Tuning an antibody against ribosomal protein L29

The surface our binder covered came from two parts of one small protein: a helical turn and loop near the start of the chain, and the end of the last helix with the tail that follows it. The protein was 50S ribosomal protein L29 from a Micrarchaeota archaeon.

Here is the target sequence: MAVIKKNELKEMSAKAAQAKIADLEKAILELHGEGKREKVKPLRRTIAKLKTHIGQVMASTGEKPKV

And here is the antibody Fv we started from: VH: QVQLQQPGAELVKPGASVKLSCKASGYTFTDYIMHWVKQRPGRGLEWIGRINAGSGDTKYNEKFKSKATLTVDKPSSTAYMQLSSLTSEDSAVYYCARGQYDSESAFQYWGQGTTLTVSS VL: QAVVTQESALTTSPGETVTLTCRSSTGAITENHTLNWVQEKPDHLFTGLIGGISNRAPGVPARFSGSLIGDKAALTITGAQTEDEAIYFCALLHNYIWVFGGGTKLTVL

Backbone model:
Amino acid sequence: MAVIKKNELKEMSAKAAQAKIADLEKAILELHGEGKREKVKPLRRTIAKLKTHIGQVMASTGEKPKV
Amino acid sequence: QVQLQQPGAELVKPGASVKLSCKASGYTFTDYIMHWVKQRPGRGLEWIGRINAGSGDTKYNEKFKSKATLTVDKPSSTAYMQLSSLTSEDSAVYYCARGQYDSESAFQYWGQGTTLTVSS
Amino acid sequence: QAVVTQESALTTSPGETVTLTCRSSTGAITENHTLNWVQEKPDHLFTGLIGGISNRAPGVPARFSGSLIGDKAALTITGAQTEDEAIYFCALLHNYIWVFGGGTKLTVL
């Protein structure tokens, strides 16, 4: 089961994707604190998808590249 | 101030190609995304595609993928849209529009549009 | 394929508050969406009003505000003025493709 659905990702703003990344980073920290490191990899893969999506949304609007 | 200058009109024959220009001034051209939009009377607006003026990366509406080609000339700060195999359905006003990064806008600043007439 | 729907026409009077709406065929428009509002005045004079759901563009009068009302995006003009007579478009980013609504002709009498 994917952590985020493809259709949900298509509609997501850059701001919403950044907020989701923050939630997933918090979840990863909790998994490490509970000794459940084997469950982290799907969350990191989802974070990578969200970062790629943020770049595509910014490219679809007018985002000035950050230095 | 941001300005996007487009020629007012183009008259072309069916089957030909045309290259529409959009000359930018008042900002760093290569830092921004340029969008292209089609307007026909009573038909509203259609998004054609966009180009990153720095990287040249493009994205097209599928409807226009075989019709339109977007390019830039960095030294002249000019974006171009070439339309191929023209028919009467391509007669429209075509706009360039620039996004604004701090307001999440794709369509902040607009050119005045080029009226394309495809006539035999 | 997403379809974006707006009122065809609305009429208001100077000083009144009017709200224009924008609906997506793909579901509710939420704060997680990327949507723009654009104004067209006579002779093809276009300007961006709102980026995102509510981010007013620089130089746009404060009487223009963007919001969500139920499942729709909304553009509210608080204290409409005669120069606000124009066509208003919303545009929704769907799968990295912009989809425009049909536009709302606002008449101010």
């Amino acid at each position: 089961m994917a952590v985020i659905k493809k259709n949900e990702l298509k509609e997501m703003s850059a701001k919403a994707a950044q907020a989701k990344i923050a939630d997933l980073e918090k979840a990863i920290l909790e998994l490490h604190g509970e000794g459940k490191r084997e469950k982290v990899k799907p969350l990191r893969r989802t974070i990578a998808k969200l970062k790629t999506h943020i770049g595509q949304v910014m490219a679809s609007t007018g985002e000035k590249p950050k230095v | 101030q941001v300005q996007l200058q487009q020629p007012g009109a183009e008259l072309v024959k069916p089957g030909a190609s045309v290259k529409l220009s959009c000359k930018a001034s008042g900002y760093t051209f290569t830092d921004y995304i340029m969008h292209w939009v089609k307007q026909r009377p009573g038909r509203g607006l259609e998004w054609i595609g966009r180009i990153n003026a720095g990287s040249g990366d493009t994205k097209y509406n599928e409807k226009f993928k075989s019709k339109a080609t977007l390019t830039v000339d960095k030294p002249s700060s000019t974006a171009y849209m070439q339309l191929s195999s023209l028919t009467s359905e391509d007669s429209a006003v075509y706009y360039c529009a620039r996004g604004q990064y701090d307001s999440e806008s794709a369509f902040q600043y607009w050119g005045q549009g080029t009226t394309l007439t495809v006539s035999s | 394929q997403a379809v974006v729907t707006q009122e065809s026409a609305l009429t208001t009077s100077p000083g009144e508050t009017v709200t224009l709406t924008c609906r997506s065929s793909t579901g509710a428009i939420t704060e997680n969406h990327t949507l723009n509002w654009v104004q067209e005045k006579p002779d093809h004079l276009f300007t961006g009003l709102i980026g995102g759901i509510s981010n007013r563009a620089p130089g746009v009068p404060a009487r223009f505000s963007g919001s969500l009302i139920g499942d729709k995006a909304a553009l509210t003009i608080t204290g409409a003025q005669t120069e606000d007579e124009a066509i208003y478009f919303c545009a929704l980013l769907h799968n990295y493709i912009w989809v425009f609504g049909g536009g709302t002709k606002l008449t101010v009498l």

Everything I say about structure and binding is a plausible guess from a prediction model, and none of it was measured. Antibody residues carry H: or L: for the heavy or light chain, numbered sequentially along each, and residues without a prefix belong to the target.

At the outset, the heavy chain lay along A59 to K64, while the light chain met K10 to A16 and the helix from H53 to T61. Each mutant was built on the best design so far, which I'll call the incumbent, and compared with it.

We began with H:R50N+H:Y101F+L:W98Y. H:R50 lay against A59 and hydrogen-bonded to its backbone, H:Y101 rested on E63, and L:W98 bonded to the S60 backbone and leaned on T61. Relative to the incumbent, this mutant was predicted to bind about the same, so it was not kept. The asparagine bonded to the backbone of A59 and S60, the phenylalanine covered E63 and K64, and the new tyrosine bonded to T61. Similar contacts seem to have stood in for the old ones, though gains and losses may have cancelled.

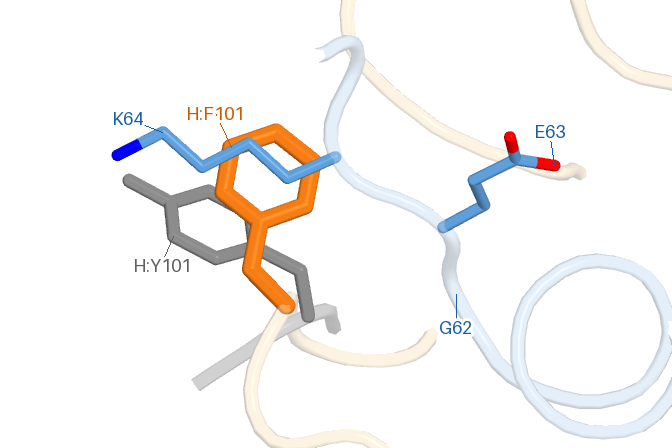
H:Y101F beside the target's G62, E63 and K64, with the old side chain in gray, the new one in orange and target residues in blue. In every panel, a dashed line is a polar contact in that particular model; only those that persist from model to model count as bonds in the text.

Next came H:Y32H+H:R50E+L:E31I. H:Y32 only grazed G62 and L:E31 only grazed S13, while H:R50 had its bond to A59. In the prediction, these mutations disfavored binding, and we dropped them. The model could not place the complex with confidence. Glutamate cannot donate a hydrogen bond to a backbone carbonyl as arginine and asparagine can, which made it a suspect, but three things had changed at once.

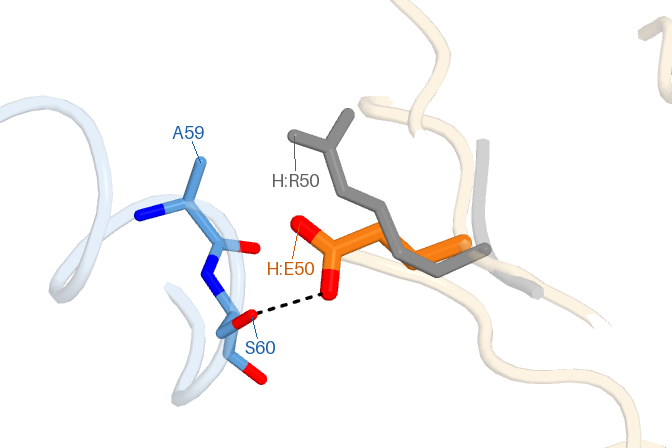
H:R50E with the target's A59 and S60.

L:T26V changed a threonine in the first light-chain loop that just brushed E11. It probably made no difference to predicted binding, and the threonine stayed. The valine found no lasting contact, and at this stage there had apparently been little to lose.

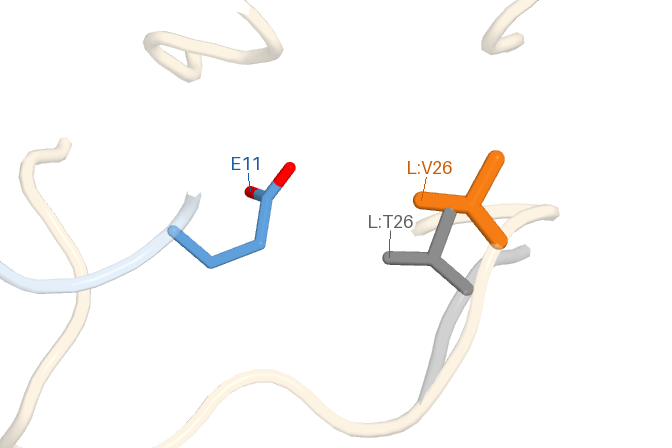
L:T26V with the target's E11.

L:H94Y, in the third light-chain loop, replaced a histidine that lay against E11 and hydrogen-bonded to it. The model said it strengthened the interface, and it became the incumbent. The tyrosine gave up that bond but lay across both K10 and E11. Meanwhile L:T26 gained a bond to E11, and L:Y96 settled against V57. A broader ring plausibly suited the carbon stems of those two long, charged side chains.

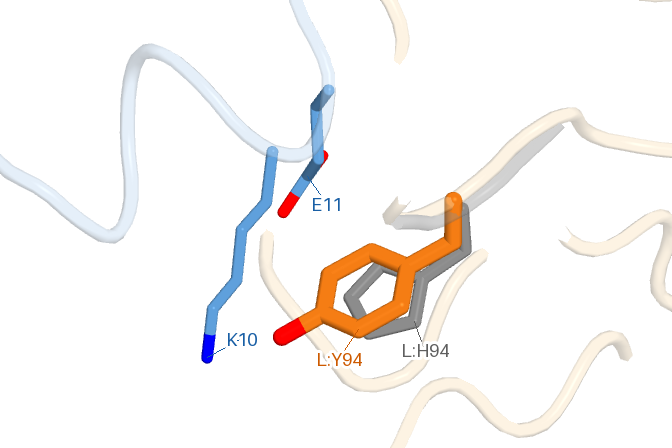
L:H94Y with the target's K10 and E11.

H:S103G removed a side chain in the third heavy-chain loop that had no consistent contact with the target. Compared with the incumbent, it was expected to bind better, and we carried it forward. The glycine only skimmed V57, M58 and T61, but H:I33 gained packing on T61 and H:Q100 formed a backbone-to-backbone bond with G62, although L:Y96 left V57. My inference is that glycine gave the loop room or freedom to seat itself.

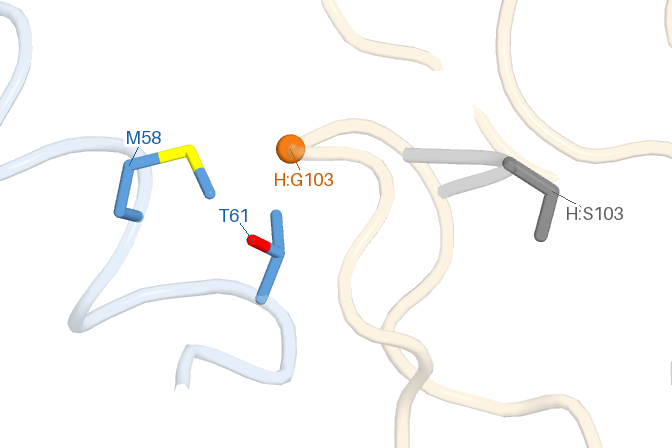
H:S103G with the target's M58 and T61, the old binder laid onto the new pose.

Then we had H:Q100D+H:Y101D+L:H33K. H:Q100 had that backbone bond to G62, H:Y101 now rested on K64, and L:H33 both touched and hydrogen-bonded to E11. The combination was computed to disfavor binding and was set aside. H:D100 kept the backbone bond and L:K33 made a salt bridge with E11, but H:D101 hardly reached the target, and H:I33 lost its contact with E63. Trading a ring for a short acid near E63 was a likely cost, though this mutant could not isolate it.

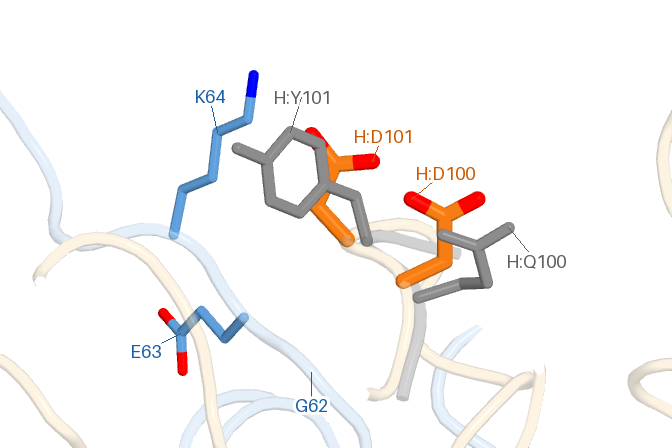
H:Y101D and H:Q100D with the target's G62, E63 and K64.

H:D31N took the charge off an aspartate in the first heavy-chain loop. It had formed a salt bridge with K64 at the start, but in this incumbent it only brushed G62, E63 and K64. The prediction was that the mutation impaired binding severely, so the aspartate stayed. The asparagine merely grazed E63, and H:Y101 picked up M58. Such faint contacts don't explain so large a drop, although attraction to the lysine-bearing tail may have mattered.

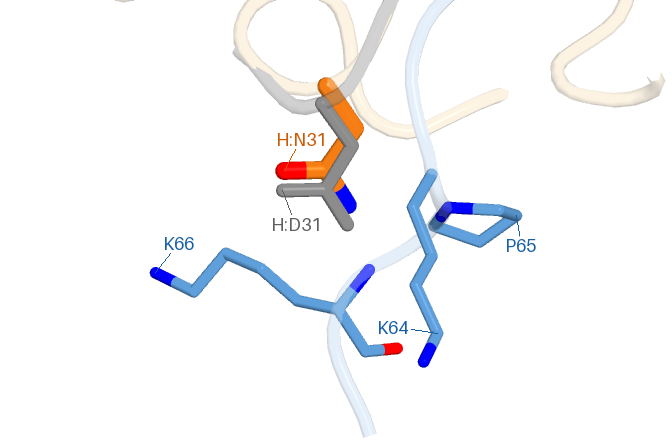
H:D31N with the target's K64, P65 and K66.

L:H33F replaced the histidine that lay against E11 and bonded to it. According to the model, this weakened the interface, and it was not kept. The phenylalanine still covered E11 but could not hydrogen-bond, which suggested that this position needed something polar or positive to face the carboxylate.

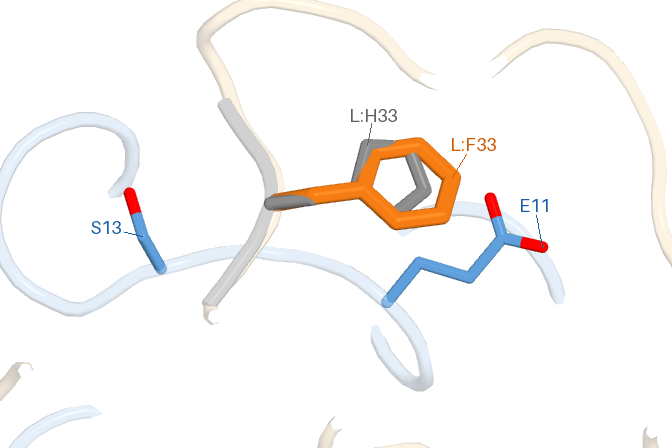
L:H33F with the target's E11 and S13.

In H:A53G+L:H33K+L:T34V, the alanine had no regular target contact, the histidine was that same partner of E11, and the threonine lightly touched E11, S13, V57 and T61. Against the incumbent, this mutant was predicted to bind better, and all three mutations went forward. H:G53 still made no lasting contact, L:K33 lay along E11, and L:V34 settled on S13. A positive charge beside a glutamate and a snugger valine were both reasonable contributors, but none of the three was tested alone.

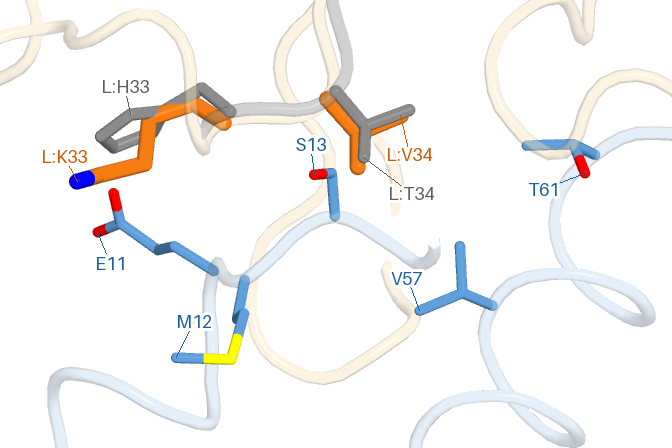
L:T34V and L:H33K with the target's E11, M12, S13, V57 and T61.

H:Q100D then came up by itself, at the residue whose backbone bonded to G62. Its computed influence on binding was neutral, and the glutamine remained. Aspartate made the same bond, as you might expect when the main chain does the work. This also pointed toward H:Y101D as the liability in the earlier triple, though the background had since changed.

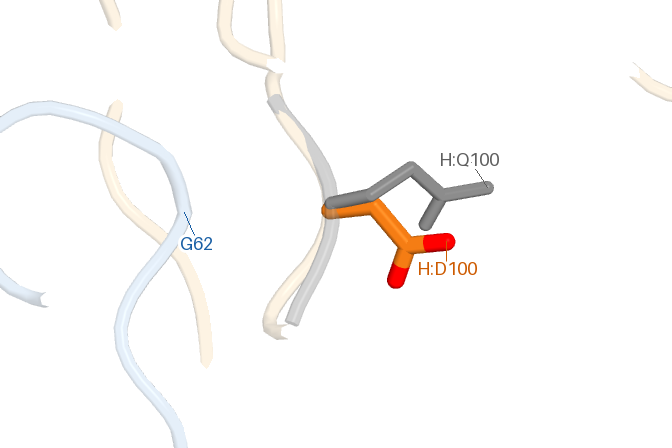
H:Q100D with the target's G62.

L:N95I altered an asparagine that lay against K10 and shared a backbone-to-backbone bond with it. In the model it probably impaired binding, and we left it behind. The isoleucine still touched K10, but the bond was gone, as were the contacts of L:Y94 with K10 and L:T26 with E11. So a side chain can matter even to a backbone bond: asparagine may have allowed a loop shape that branched isoleucine resisted.

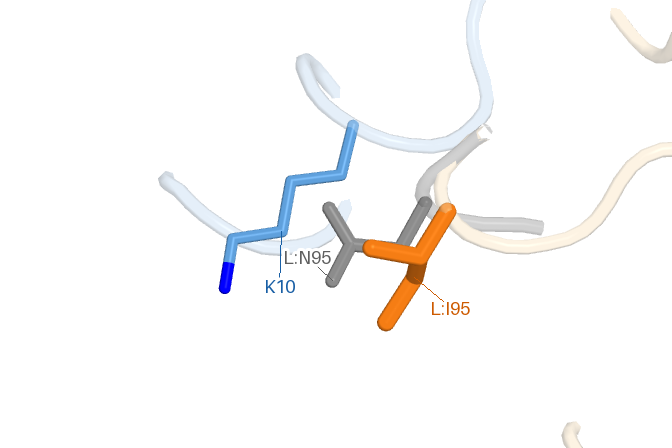
L:N95I with the target's K10.

H:R50F, in the second heavy-chain loop, replaced the arginine that touched A59 and bonded to its backbone. The model said it greatly weakened the interface, and it was discarded. No reliable arrangement of the complex emerged, so there were no new contacts to read. Arginine and asparagine had both offered hydrogen bonds to this helix end, while glutamate and phenylalanine could not, so I infer that it needed a donor.

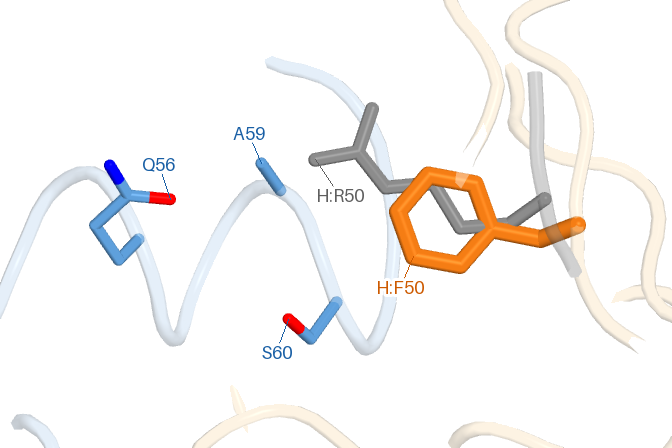
H:R50F with the target's Q56, A59 and S60.

H:Y101W changed the tyrosine that by now rested on E63 and K64. Relative to the incumbent, it was expected to bind better, and it took over. The tryptophan kept both contacts and extended to P65. Proline stacks well against aromatic rings, and the larger face plausibly covered more of the tail. That agreed with phenylalanine keeping contact here and aspartate losing most of it.

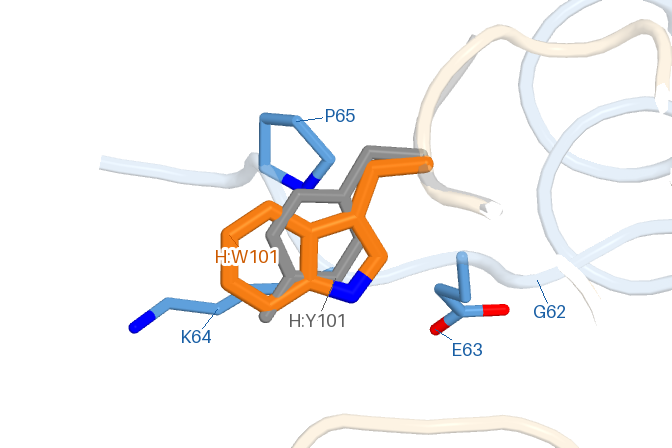
H:Y101W with the target's G62, E63, K64 and P65.

L:Y94K replaced the ring lying across K10 and E11. It was predicted to disfavor binding, so the tyrosine stayed. The lysine did form a salt bridge with E11, but it no longer covered K10. L:N95 lost both its packing and its bond to K10, and L:T26 lost its bond to E11. One ion pair apparently could not repay that network, and the positive charge of K10 may have been an unwelcome neighbor.

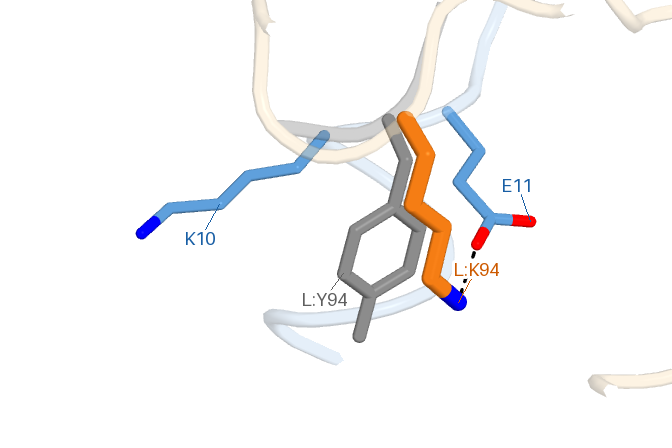
L:Y94K with the target's K10 and E11.

H:G99A added a methyl group to a glycine in the third heavy-chain loop that only skimmed T61 and G62. Predicted binding was badly impaired, and the glycine was retained. The alanine made the same faint contacts, but H:I33 and H:Q100 both lost their backbone bonds to G62, and H:D31 stopped packing on K64. Some added light-chain contact with V57 and T61 did not compensate. The methyl probably disturbed the close approach of the main chains.

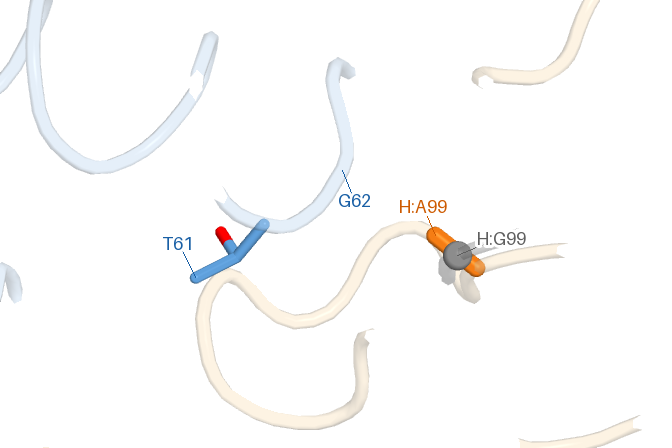
H:G99A with the target's T61 and G62.

H:G99Q put a longer, polar side chain at that same glycine beside T61 and G62. The model had it weakening the interface, though less than alanine had, and it was not adopted. The glutamine lay against G62 and bonded to its backbone, and H:D102 gained a salt bridge with K66. But H:D31 exchanged its salt bridge and packing with K64 for a backbone hydrogen bond, and H:I33 left A59. Size alone could not explain the two results. Perhaps either side chain disturbed the fit, and glutamine recovered some of the loss through new bonds.

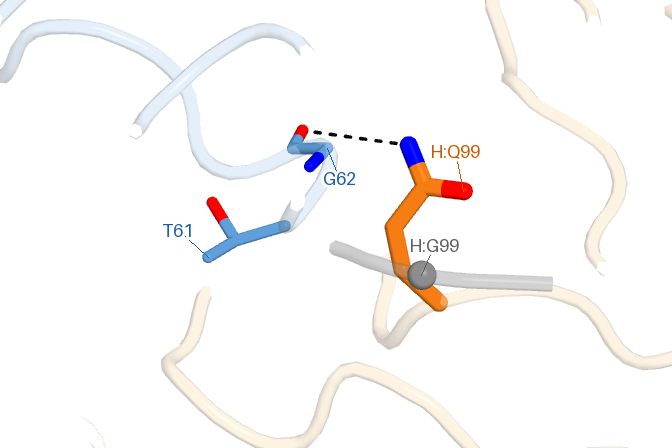
H:G99Q with the target's T61 and G62.

That left the best design as H:A53G+H:Y101W+H:S103G+L:H33K+L:T34V+L:H94Y. It was predicted to bind far better than the start, with a confidently modelled interface in which L:K33 formed a salt bridge with E11.

Here is its sequence: VH: QVQLQQPGAELVKPGASVKLSCKASGYTFTDYIMHWVKQRPGRGLEWIGRINGGSGDTKYNEKFKSKATLTVDKPSSTAYMQLSSLTSEDSAVYYCARGQWDGESAFQYWGQGTTLTVSS VL: QAVVTQESALTTSPGETVTLTCRSSTGAITENKVLNWVQEKPDHLFTGLIGGISNRAPGVPARFSGSLIGDKAALTITGAQTEDEAIYFCALLYNYIWVFGGGTKLTVL

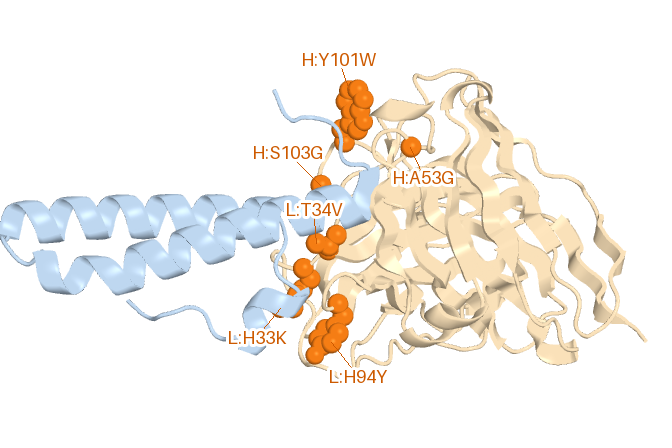
The whole final complex, with the target in pale blue, the binder in pale orange and the side chains that differ from the start as orange spheres.

So what did this target want from a binder? Around K10 and E11, the predictions favored a broad aromatic ring at L:94, a hydrogen-bonding or positive side chain at L:33, and asparagine at L:95. Along A59 to G62, they favored satisfying the target's backbone, with a donor such as arginine at H:50 and glycines at H:99 and H:103, which seemed to preserve a close fit. H:I33, H:H35, L:N32, L:Y96 and L:W98 also carried contacts, but were never tested singly. On the tail, the predictions favored tryptophan at H:101 and aspartate at H:31, facing K64.

They argued against adding a side chain at H:99, putting a nonpolar ring at H:50 or L:33, placing isoleucine at L:95, neutralizing H:31, and trading the ring at L:94 for a salt bridge.